Student: The target is a bacterial PadR family transcription regulator: MDTKNDKWHTQLRKGTFELAILLLLKNDAMYGYQITKKLQEDSSFPIADGSIYPILRRMSANGWIGSFKEEHEGRSRKYYYLTDAGKEISEDRWNEFLTVYSFLNNLQAGGE

The starting antibody Fv is: VH: EVTLKESGPALVKPTQTLTLTCTFSGFSLSSPSVIAGWIRQPPGKALEWLANILGFIRKYYNPSLKNRLTISKDTSKNQVVLTMTNMDPVDTATYYCARLLLGYIAVWGQGTMVTVSS VL: DIQMTQSPSSLSASVGDRVTITCLASEDIDNLLAWYQQKPGKAPKLLIYAASSLQSGVPSRFSGSGSGTDYTLTISSLQPEDFATYYCQQYVTMVHTFGGGTKVEIK

This is the structural model for those sequences.
């Protein structure tokens, strides 16, 4: 298997995983497994079970998400939610993403 | 700067329902990331947590009082509302609203004294 | 429910004394603990969050420590404005619990 060809898909997603998580948390808190399954369900963000927690830990350390424990179906689960700082960074990162998209779209369309 | 101001009746008769409002200034409650809460303190006694609301849907109540409490947001007035049913003289306390950050209380209101007596 | 046991319930101290207040949780709260100061007739104010993080504007003589179930608030050199009641509070869940409070009085 040629790792260069497979790396494109992974590298494209790697820079946007945090933004995807921020956007998922926009309307309600979610626990880590729930976030993982939502990302996997859309197939746009392939992630292994349990791989999300280092990302969530980093985002929590930056103050973008908060957490709390709550029982769900008889289990104590750690829920994550968007902070005010997280909301701001989500909007900033989304706008930055749109800037990159617009530049590339102009090049692909032949410029003006 | 976020500021909080409680309002409601100073005197309530036993069995009546208490409705308290907390008006937020300097911040919008329409954001789903906002956490607000209510705490009370009977005269000379310890703080007692009553309720929290995360966003608009997730509501949490003191288990010993949960059948008596309702918390909600009124985003049109930028207010958090607490309703407590079947008031009793033991419910006499100062009631504080709160703005939570990462789960802890970052901003307290000034408090409003509610007396329950005939 | 997570119970918070705060001790002592009251203490007497002199200006300049080192004061230590303890808070014991009934289960591991993962350093998600806050300390509040309350003066008579006033709303509480935040001193420390995350067990050891000092809130902006709070004097450096205040410090927090501990882990797991055992937490401590220390005032290294008590000042006249520090005579107040202190409360701990867990926030590992959205069902919050306060300690019973510690009244610090002038000797």
């Amino acid at each position: 298997m040629d790792t260069k060809n497979d790396k494109w898909h992974t590298q494209l997603r790697k820079g946007t995983f945090e933004l995807a998580i921020l956007l998922l948390l926009k309307n309600d808190a979610m626990y880590g497994y729930q976030i993982t399954k939502k990302l996997q369900e859309d197939s746009s963000f392939p992630i292994a079970d349990g791989s999300i927690y280092p990302i969530l830990r980093r985002m929590s350390a930056n103050g973008w998400i908060g957490s709390f424990k709550e029982e769900h179906e008889g289990r104590s689960r750690k829920y994550y939610y968007l902070t005010d700082a997280g909301k701001e960074i989500s909007e900033d990162r989304w706008n930055e993403f749109l800037t990159v998209y617009s530049f590339l779209n102009n090049l692909q369309a032949g410029g003006e | 700067e976020v500021t909080l101001k409680e309002s409601g009746p100073a005197l309530v008769k036993p069995t009546q329902t208490l409705t308290l409002t907390c008006t937020f200034s300097g911040f919008s409650l329409s954001s789903p990331s906002v956490i607000a809460g209510w705490i009370r303190q009977p005269p000379g006694k310890a703080l007692e947590w009553l309720a929290n609301i995360l966003g608009f849907i997730r509501k949490y109540y003191n288990p010993s009082l949960k059948n008596r409490l309702t918390i909600s947001k009124d985003t049109s007035k930028n207010q958090v509302v607490l309703t407590m049913t079947n008031m009793d003289p033991v419910d006499t306390a100062t009631y504080y609203c709160a703005r939570l950050l990462l789960g802890y209380i970052a901003v307290w209101g000034q408090g409003t004294m509610v007396t329950v007596s005939s | 429910d997570i119970q918070m046991t705060q001790s002592p319930s009251s203490l007497s101290a002199s200006v300049g004394d080192r004061v230590t207040i303890t808070c014991l949780a009934s289960e591991d709260i993962d350093n998600l603990l806050a300390w509040y100061q309350q003066k008579p007739g006033k709303a509480p104010k935040l001193l420390i969050y995350a067990a050891s993080s000092l809130q902006s504007g709070v004097p450096s003589r205040f410090s927090g420590s501990g882990s797991g179930t055992d937490y401590t608030l220390t005032i290294s050199s008590l000042q006249p404005e520090d005579f107040a009641t202190y409360y701990c509070q867990q926030y590992v869940t959205m069902v919050h619990t306060f300690g019973g409070g510690t009244k610090v009085e002038i000797k």

Tutor: All structures and effects on binding here come from computed models of the complex, not from measurements.

Student: Numbering sequentially along each chain, round one makes heavy-chain Ala36Val and light-chain Val95Thr. Neither original residue has a steady contact with the target. What happens?

Tutor: The pair is predicted to be neutral. The new side chains don't engage the target either, so the starting design remains our reference, the one each round builds on and is compared with.

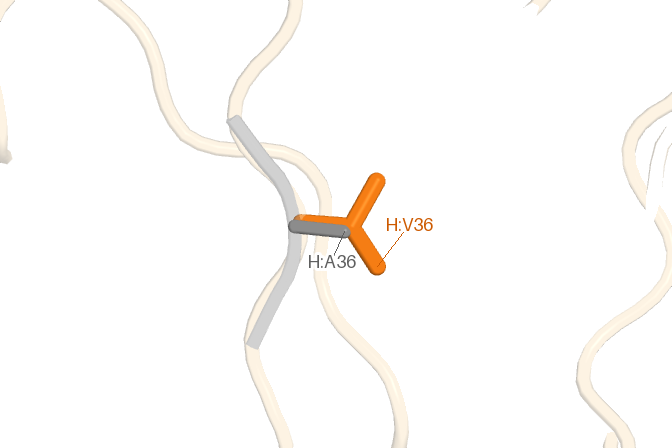
Heavy-chain Ala36Val, with the old side chain gray and the new one orange; target residues, blue in other close-ups, are too distant to appear. Throughout, dashed lines are the polar contacts of just the one model drawn; the text follows the consensus of the predictions, so the two can differ.

Student: Next come heavy-chain Ser31Tyr and light-chain Val92Glu. The serine rests against target Lys87, while the valine touches target Lys69 and shares a backbone hydrogen bond with it.

Tutor: Predicted binding is about the same, and neither swap is kept. The old contacts persist, and the glutamate adds a salt bridge to target Lys69. The contacts don't explain why that brings no net gain.

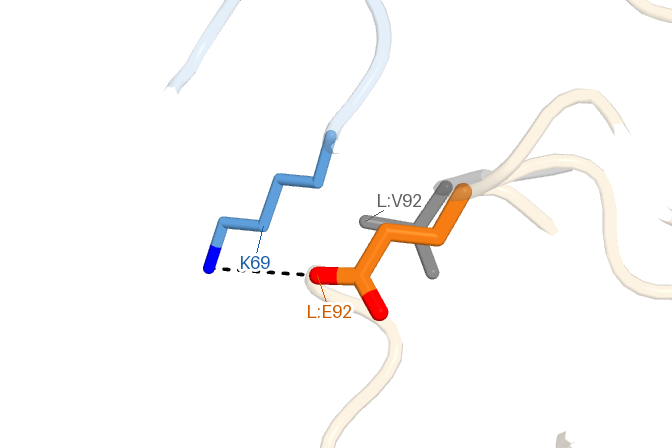
Light-chain Val92Glu beside target Lys69.

Student: What about heavy-chain Pro32Tyr with light-chain Met94Ile? The proline grazes target Lys26 and Asn27, and the methionine lies against target Phe68.

Tutor: They are predicted to weaken binding greatly, and no reliable pose emerges. Tyrosine may be too bulky here, or branched isoleucine may fit the phenyl ring less well than flexible methionine.

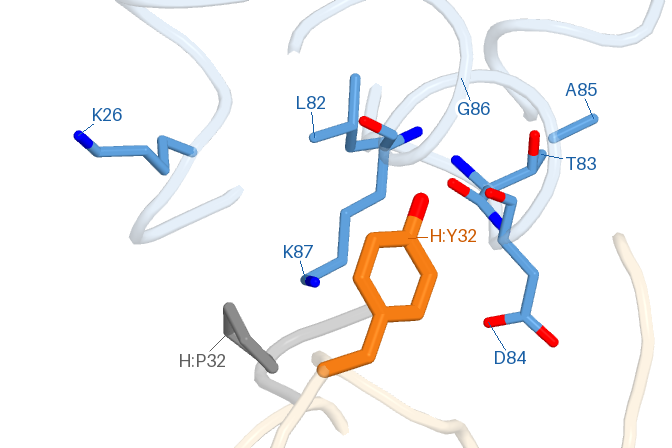
Heavy-chain Pro32Tyr overlaid on the reference pose, near target Lys26 and Leu82 through Lys87.

Student: Round four pairs heavy-chain Arg99Lys with light-chain Asp30Gln. The arginine, in CDR-H3, forms a salt bridge with target Asp84; the aspartate being replaced has no steady partner.

Tutor: The prediction is strongly deleterious, with no dependable placement of the antibody. Lysine keeps the charge, so arginine's reach and forked hydrogen-bonding group may matter, though the light-chain swap could contribute.

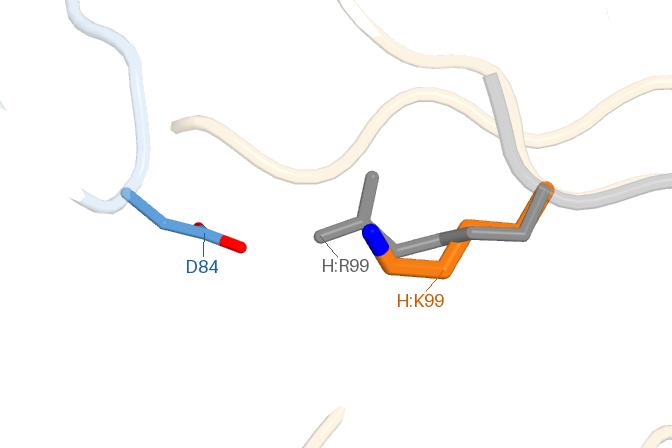
Heavy-chain Arg99Lys with target Asp84.

Student: Now heavy-chain Phe27Leu, Ser33Arg and Arg99Trp join light-chain Val92Phe. All three original heavy-chain residues contact target Asp84, the serine also touches target Leu82 and Thr83, and the valine meets target Lys69.

Tutor: This set is also predicted to weaken binding sharply, and its contacts can't be trusted. Tryptophan cannot keep the salt bridge, and arginine may crowd the serine's spot, but the four effects can't be separated.

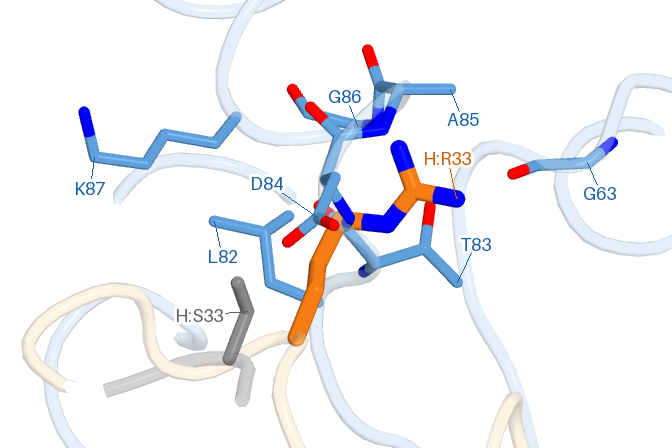
Heavy-chain Ser33Arg placed on the reference pose, with target Gly63 and Leu82 through Lys87.

Student: How do heavy-chain Val34Tyr and Tyr60Met fare? The valine brushes target Asp84, and the original tyrosine leans on target Glu70 and hydrogen-bonds to it.

Tutor: Much weaker binding is predicted, without a convincing pose. Methionine has no hydroxyl to donate that hydrogen bond, and a large ring replacing valine might disturb CDR-H1.

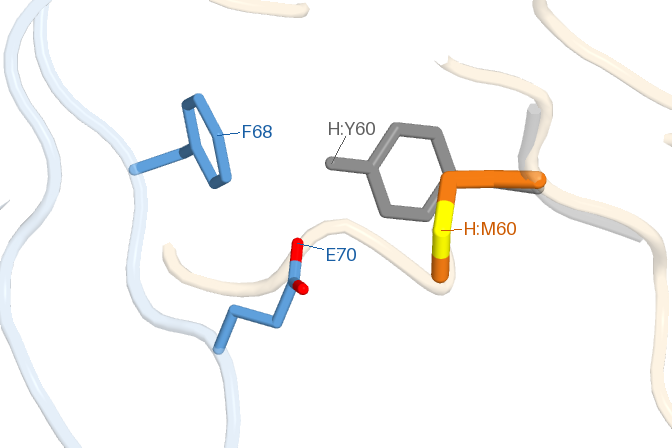
Heavy-chain Tyr60Met overlaid on the reference pose, beside target Phe68 and Glu70.

Student: Round seven tries heavy-chain Arg58Tyr and light-chain Thr93Phe. The arginine forms salt bridges with target Asp28 and Glu70, hydrogen-bonds to the Ala29 backbone, and sits against Ala29 and Tyr79. The threonine just reaches target Lys69.

Tutor: Together they are predicted to be highly deleterious, so the starting design is still the reference. The pose is uncertain, but neutral tyrosine cannot form either salt bridge, which plausibly accounts for some of the loss.

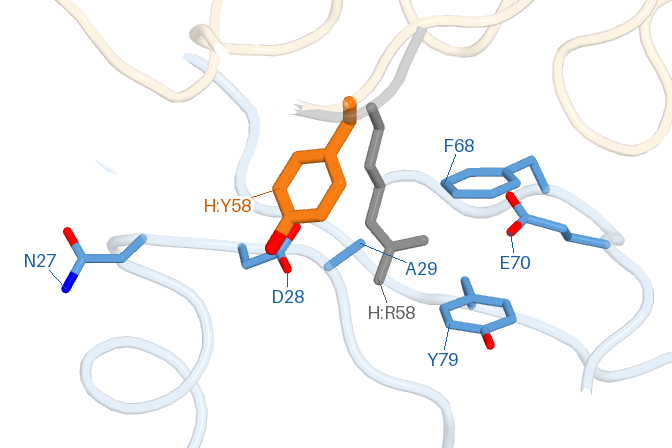
Heavy-chain Arg58Tyr on the reference pose, among target residues including Asp28, Ala29, Glu70 and Tyr79.

Student: Then come heavy-chain Leu102Asn and light-chain Leu32Gln. The first leucine skims target Gly66, Tyr81 and Thr83; the second makes no lasting contact.

Tutor: These are predicted to strengthen binding, and both enter the reference. Asparagine keeps the same faint contacts, while glutamine now brushes target Ser67. Polar amides may suit these loosely contacting spots better than leucines, though such small contact changes explain little.

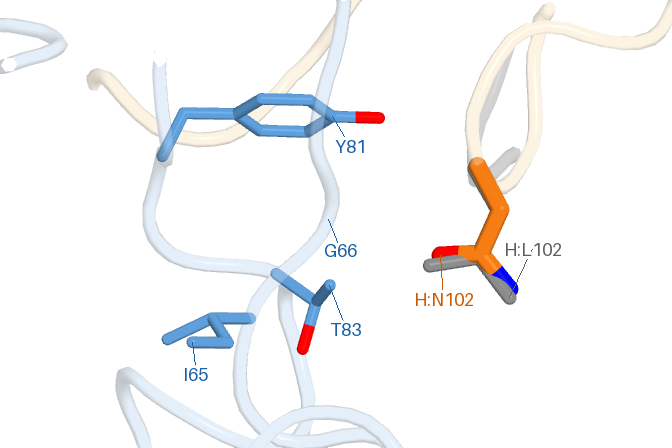
Heavy-chain Leu102Asn with target Ile65, Gly66, Tyr81 and Thr83.

Student: Round nine combines heavy-chain Ser33Arg with light-chain Met94Thr. The serine touches target Thr83 and hydrogen-bonds to Asp84, and the methionine still meets target Phe68.

Tutor: Predicted binding weakens steeply, leaving no credible pose. Arginine may not fit where serine does, and threonine may be too short to cover the ring. Both positions have figured in earlier losses, but never alone.

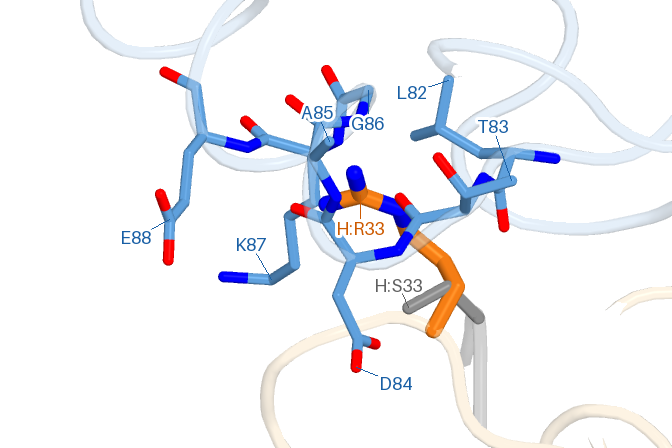
Heavy-chain Ser33Arg superimposed on the reference pose, alongside target Leu82 through Glu88.

Student: And heavy-chain Ile35Met with Leu54Lys? Both original residues press against target Tyr81, and the leucine also against Phe68.

Tutor: The predicted effect is severely deleterious, and the complex can't be placed reliably. Putting a charge against two aromatic rings is probably costly, and methionine may not reproduce isoleucine's fit.

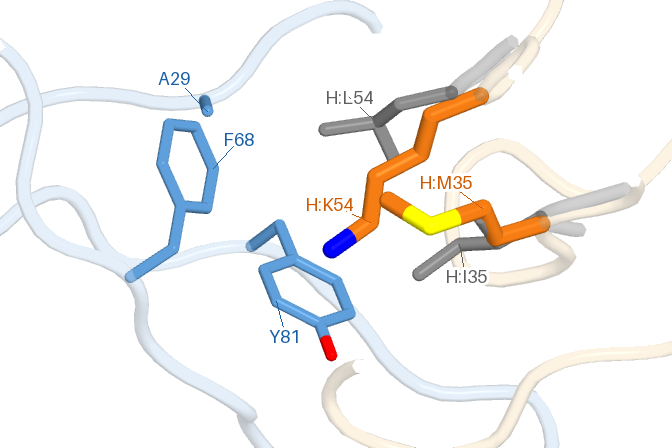
Heavy-chain Leu54Lys and Ile35Met on the reference pose, with target Ala29, Phe68 and Tyr81.

Student: Round eleven makes heavy-chain Leu101Ala and light-chain Val92Asp. The leucine has no stable contact, while the valine has its packing and backbone hydrogen bond with target Lys69.

Tutor: This pair is predicted to be beneficial and is carried forward. Aspartate keeps both contacts and adds a salt bridge to that lysine, which also gains a backbone hydrogen bond from light-chain Asp28. Heavy-chain Pro32 settles against target Asn27, and heavy-chain Asn102 replaces Ser33 against target Thr83.

Glutamate made the same bridge in round two without a net gain, so charge alone seems insufficient. Aspartate's shorter reach or the accompanying swaps may make the difference.

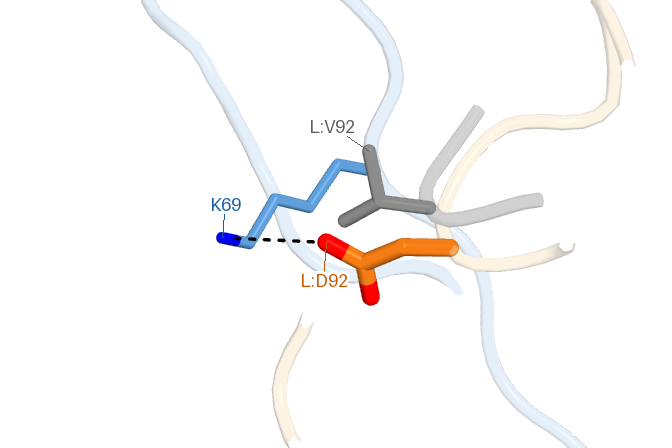
Light-chain Val92Asp beside target Lys69.

Student: Next are heavy-chain Pro32Gly, Val34Thr and Leu100Pro, plus light-chain Ser53Asn. The original proline rests on target Asn27, the valine grazes target Asp84, and the other two lack steady contacts.

Tutor: Stronger binding is predicted, and all four join the reference. Glycine lightly touches target Lys26, threonine brushes target Lys87, and the other two still have no steady partner. Heavy-chain Ser33 gains a backbone-to-backbone hydrogen bond with target Lys26, while heavy-chain Phe27 leaves target Asp84. Glycine's flexibility may let CDR-H1 resettle, but no single swap can take the credit.

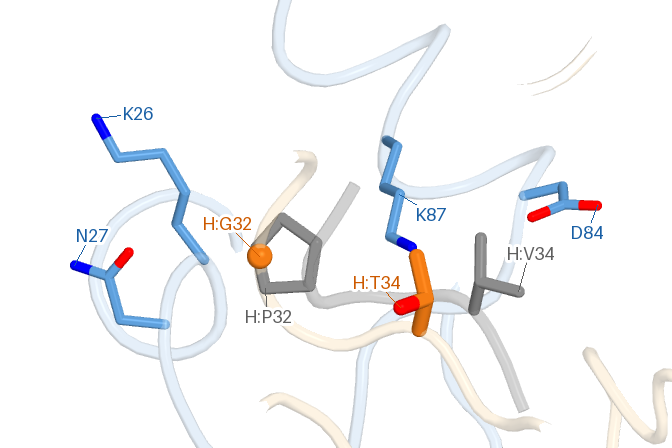
Heavy-chain Pro32Gly and Val34Thr with target Lys26, Asn27, Asp84 and Lys87.

Student: What of heavy-chain Gly103Phe and light-chain Asp92Asn? The glycine makes a backbone hydrogen bond to target Tyr81, and the aspartate has its salt bridge, packing and backbone bond with target Lys69.

Tutor: They are predicted to weaken binding substantially. Phenylalanine lies against target Phe68 and Tyr81, and heavy-chain Phe27 returns to target Asp84, but the hydrogen bond to Tyr81 disappears. Asparagine retains only the backbone bond to target Lys69. The added packing apparently cannot repay the lost polar contacts.

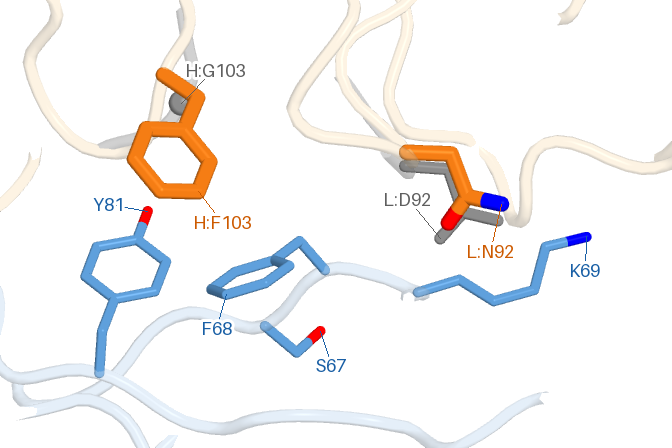
Heavy-chain Gly103Phe and light-chain Asp92Asn with target Ser67, Phe68, Lys69 and Tyr81.

Student: Round fourteen has heavy-chain Leu54Asp and Arg99Met. The leucine sits against target Phe68, and the arginine pairs with target Asp84.

Tutor: A large deleterious effect is predicted, with no trustworthy pose. Aspartate is a poor partner for a phenyl ring, and methionine cannot form a salt bridge; either or both could be responsible.

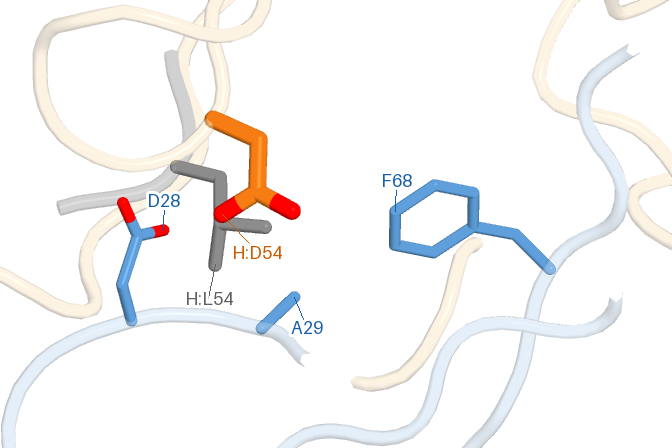
Heavy-chain Leu54Asp near target Asp28, Ala29 and Phe68.

Student: How about heavy-chain Leu54Ile and Ala101Ser? The leucine contacts target Phe68, and the alanine now skims target Tyr81, Thr83 and Asp84.

Tutor: These are predicted to weaken binding, so the reference stands. Serine gains a hydrogen bond to target Asp84, but isoleucine scarcely reaches target Phe68. Branching nearer the backbone may spoil the fit, though the serine could carry its own cost.

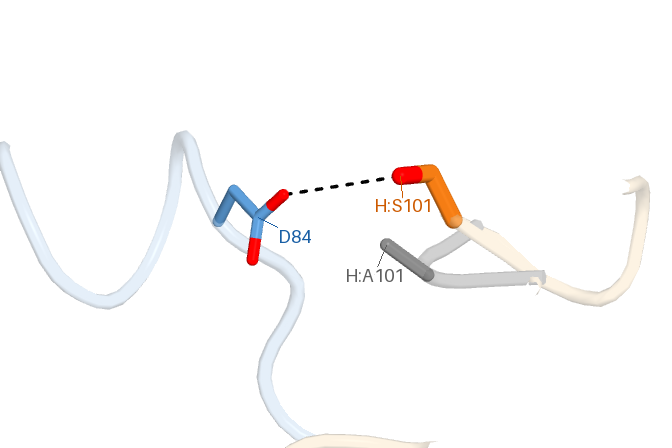
Heavy-chain Ala101Ser beside target Asp84.

Student: Which design comes out best overall?

Tutor: The one from round twelve, carrying heavy-chain Pro32Gly, Val34Thr, Leu100Pro, Leu101Ala and Leu102Asn, with light-chain Leu32Gln, Ser53Asn and Val92Asp. It is predicted to bind far better than the start, with moderate confidence in the modelled interface.

Its sequence is: VH: EVTLKESGPALVKPTQTLTLTCTFSGFSLSSGSTIAGWIRQPPGKALEWLANILGFIRKYYNPSLKNRLTISKDTSKNQVVLTMTNMDPVDTATYYCARPANGYIAVWGQGTMVTVSS VL: DIQMTQSPSSLSASVGDRVTITCLASEDIDNQLAWYQQKPGKAPKLLIYAASNLQSGVPSRFSGSGSGTDYTLTISSLQPEDFATYYCQQYDTMVHTFGGGTKVEIK

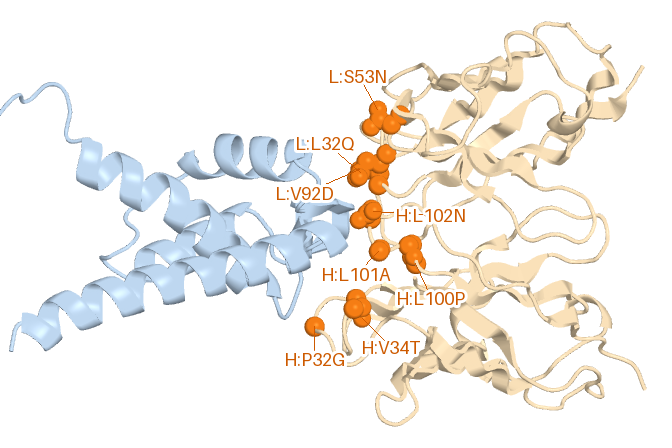
The whole final complex, with the target pale blue, the binder pale orange and side chains that differ from the start as orange spheres.

Student: So what does this target want from a binder?

Tutor: The predictions favor matched charges around a hydrophobic patch. On the heavy chain, that means Arg58 for target Asp28 and Glu70, Tyr60 for target Glu70, and Arg99 for target Asp84. The light chain supplies acids: Glu27 and Asp92 for target Lys69, and Asp30 for target Lys78. Nonpolar heavy-chain Ile35 covers target Tyr81, while heavy-chain Leu54 and light-chain Met94 cover target Phe68.

They also favor small or polar residues at heavy-chain positions 32 to 34 and 101 to 103, where the loops make backbone hydrogen bonds with target Lys26, Lys87 and Tyr81. Likewise, light-chain Gln32 hydrogen-bonds to the backbone of target Ser67.

They argue against bulk at heavy-chain 32 to 34 or 103, charge at heavy-chain 54, and replacing either arginine. Since the swaps always come in groups, each single-position preference remains an inference.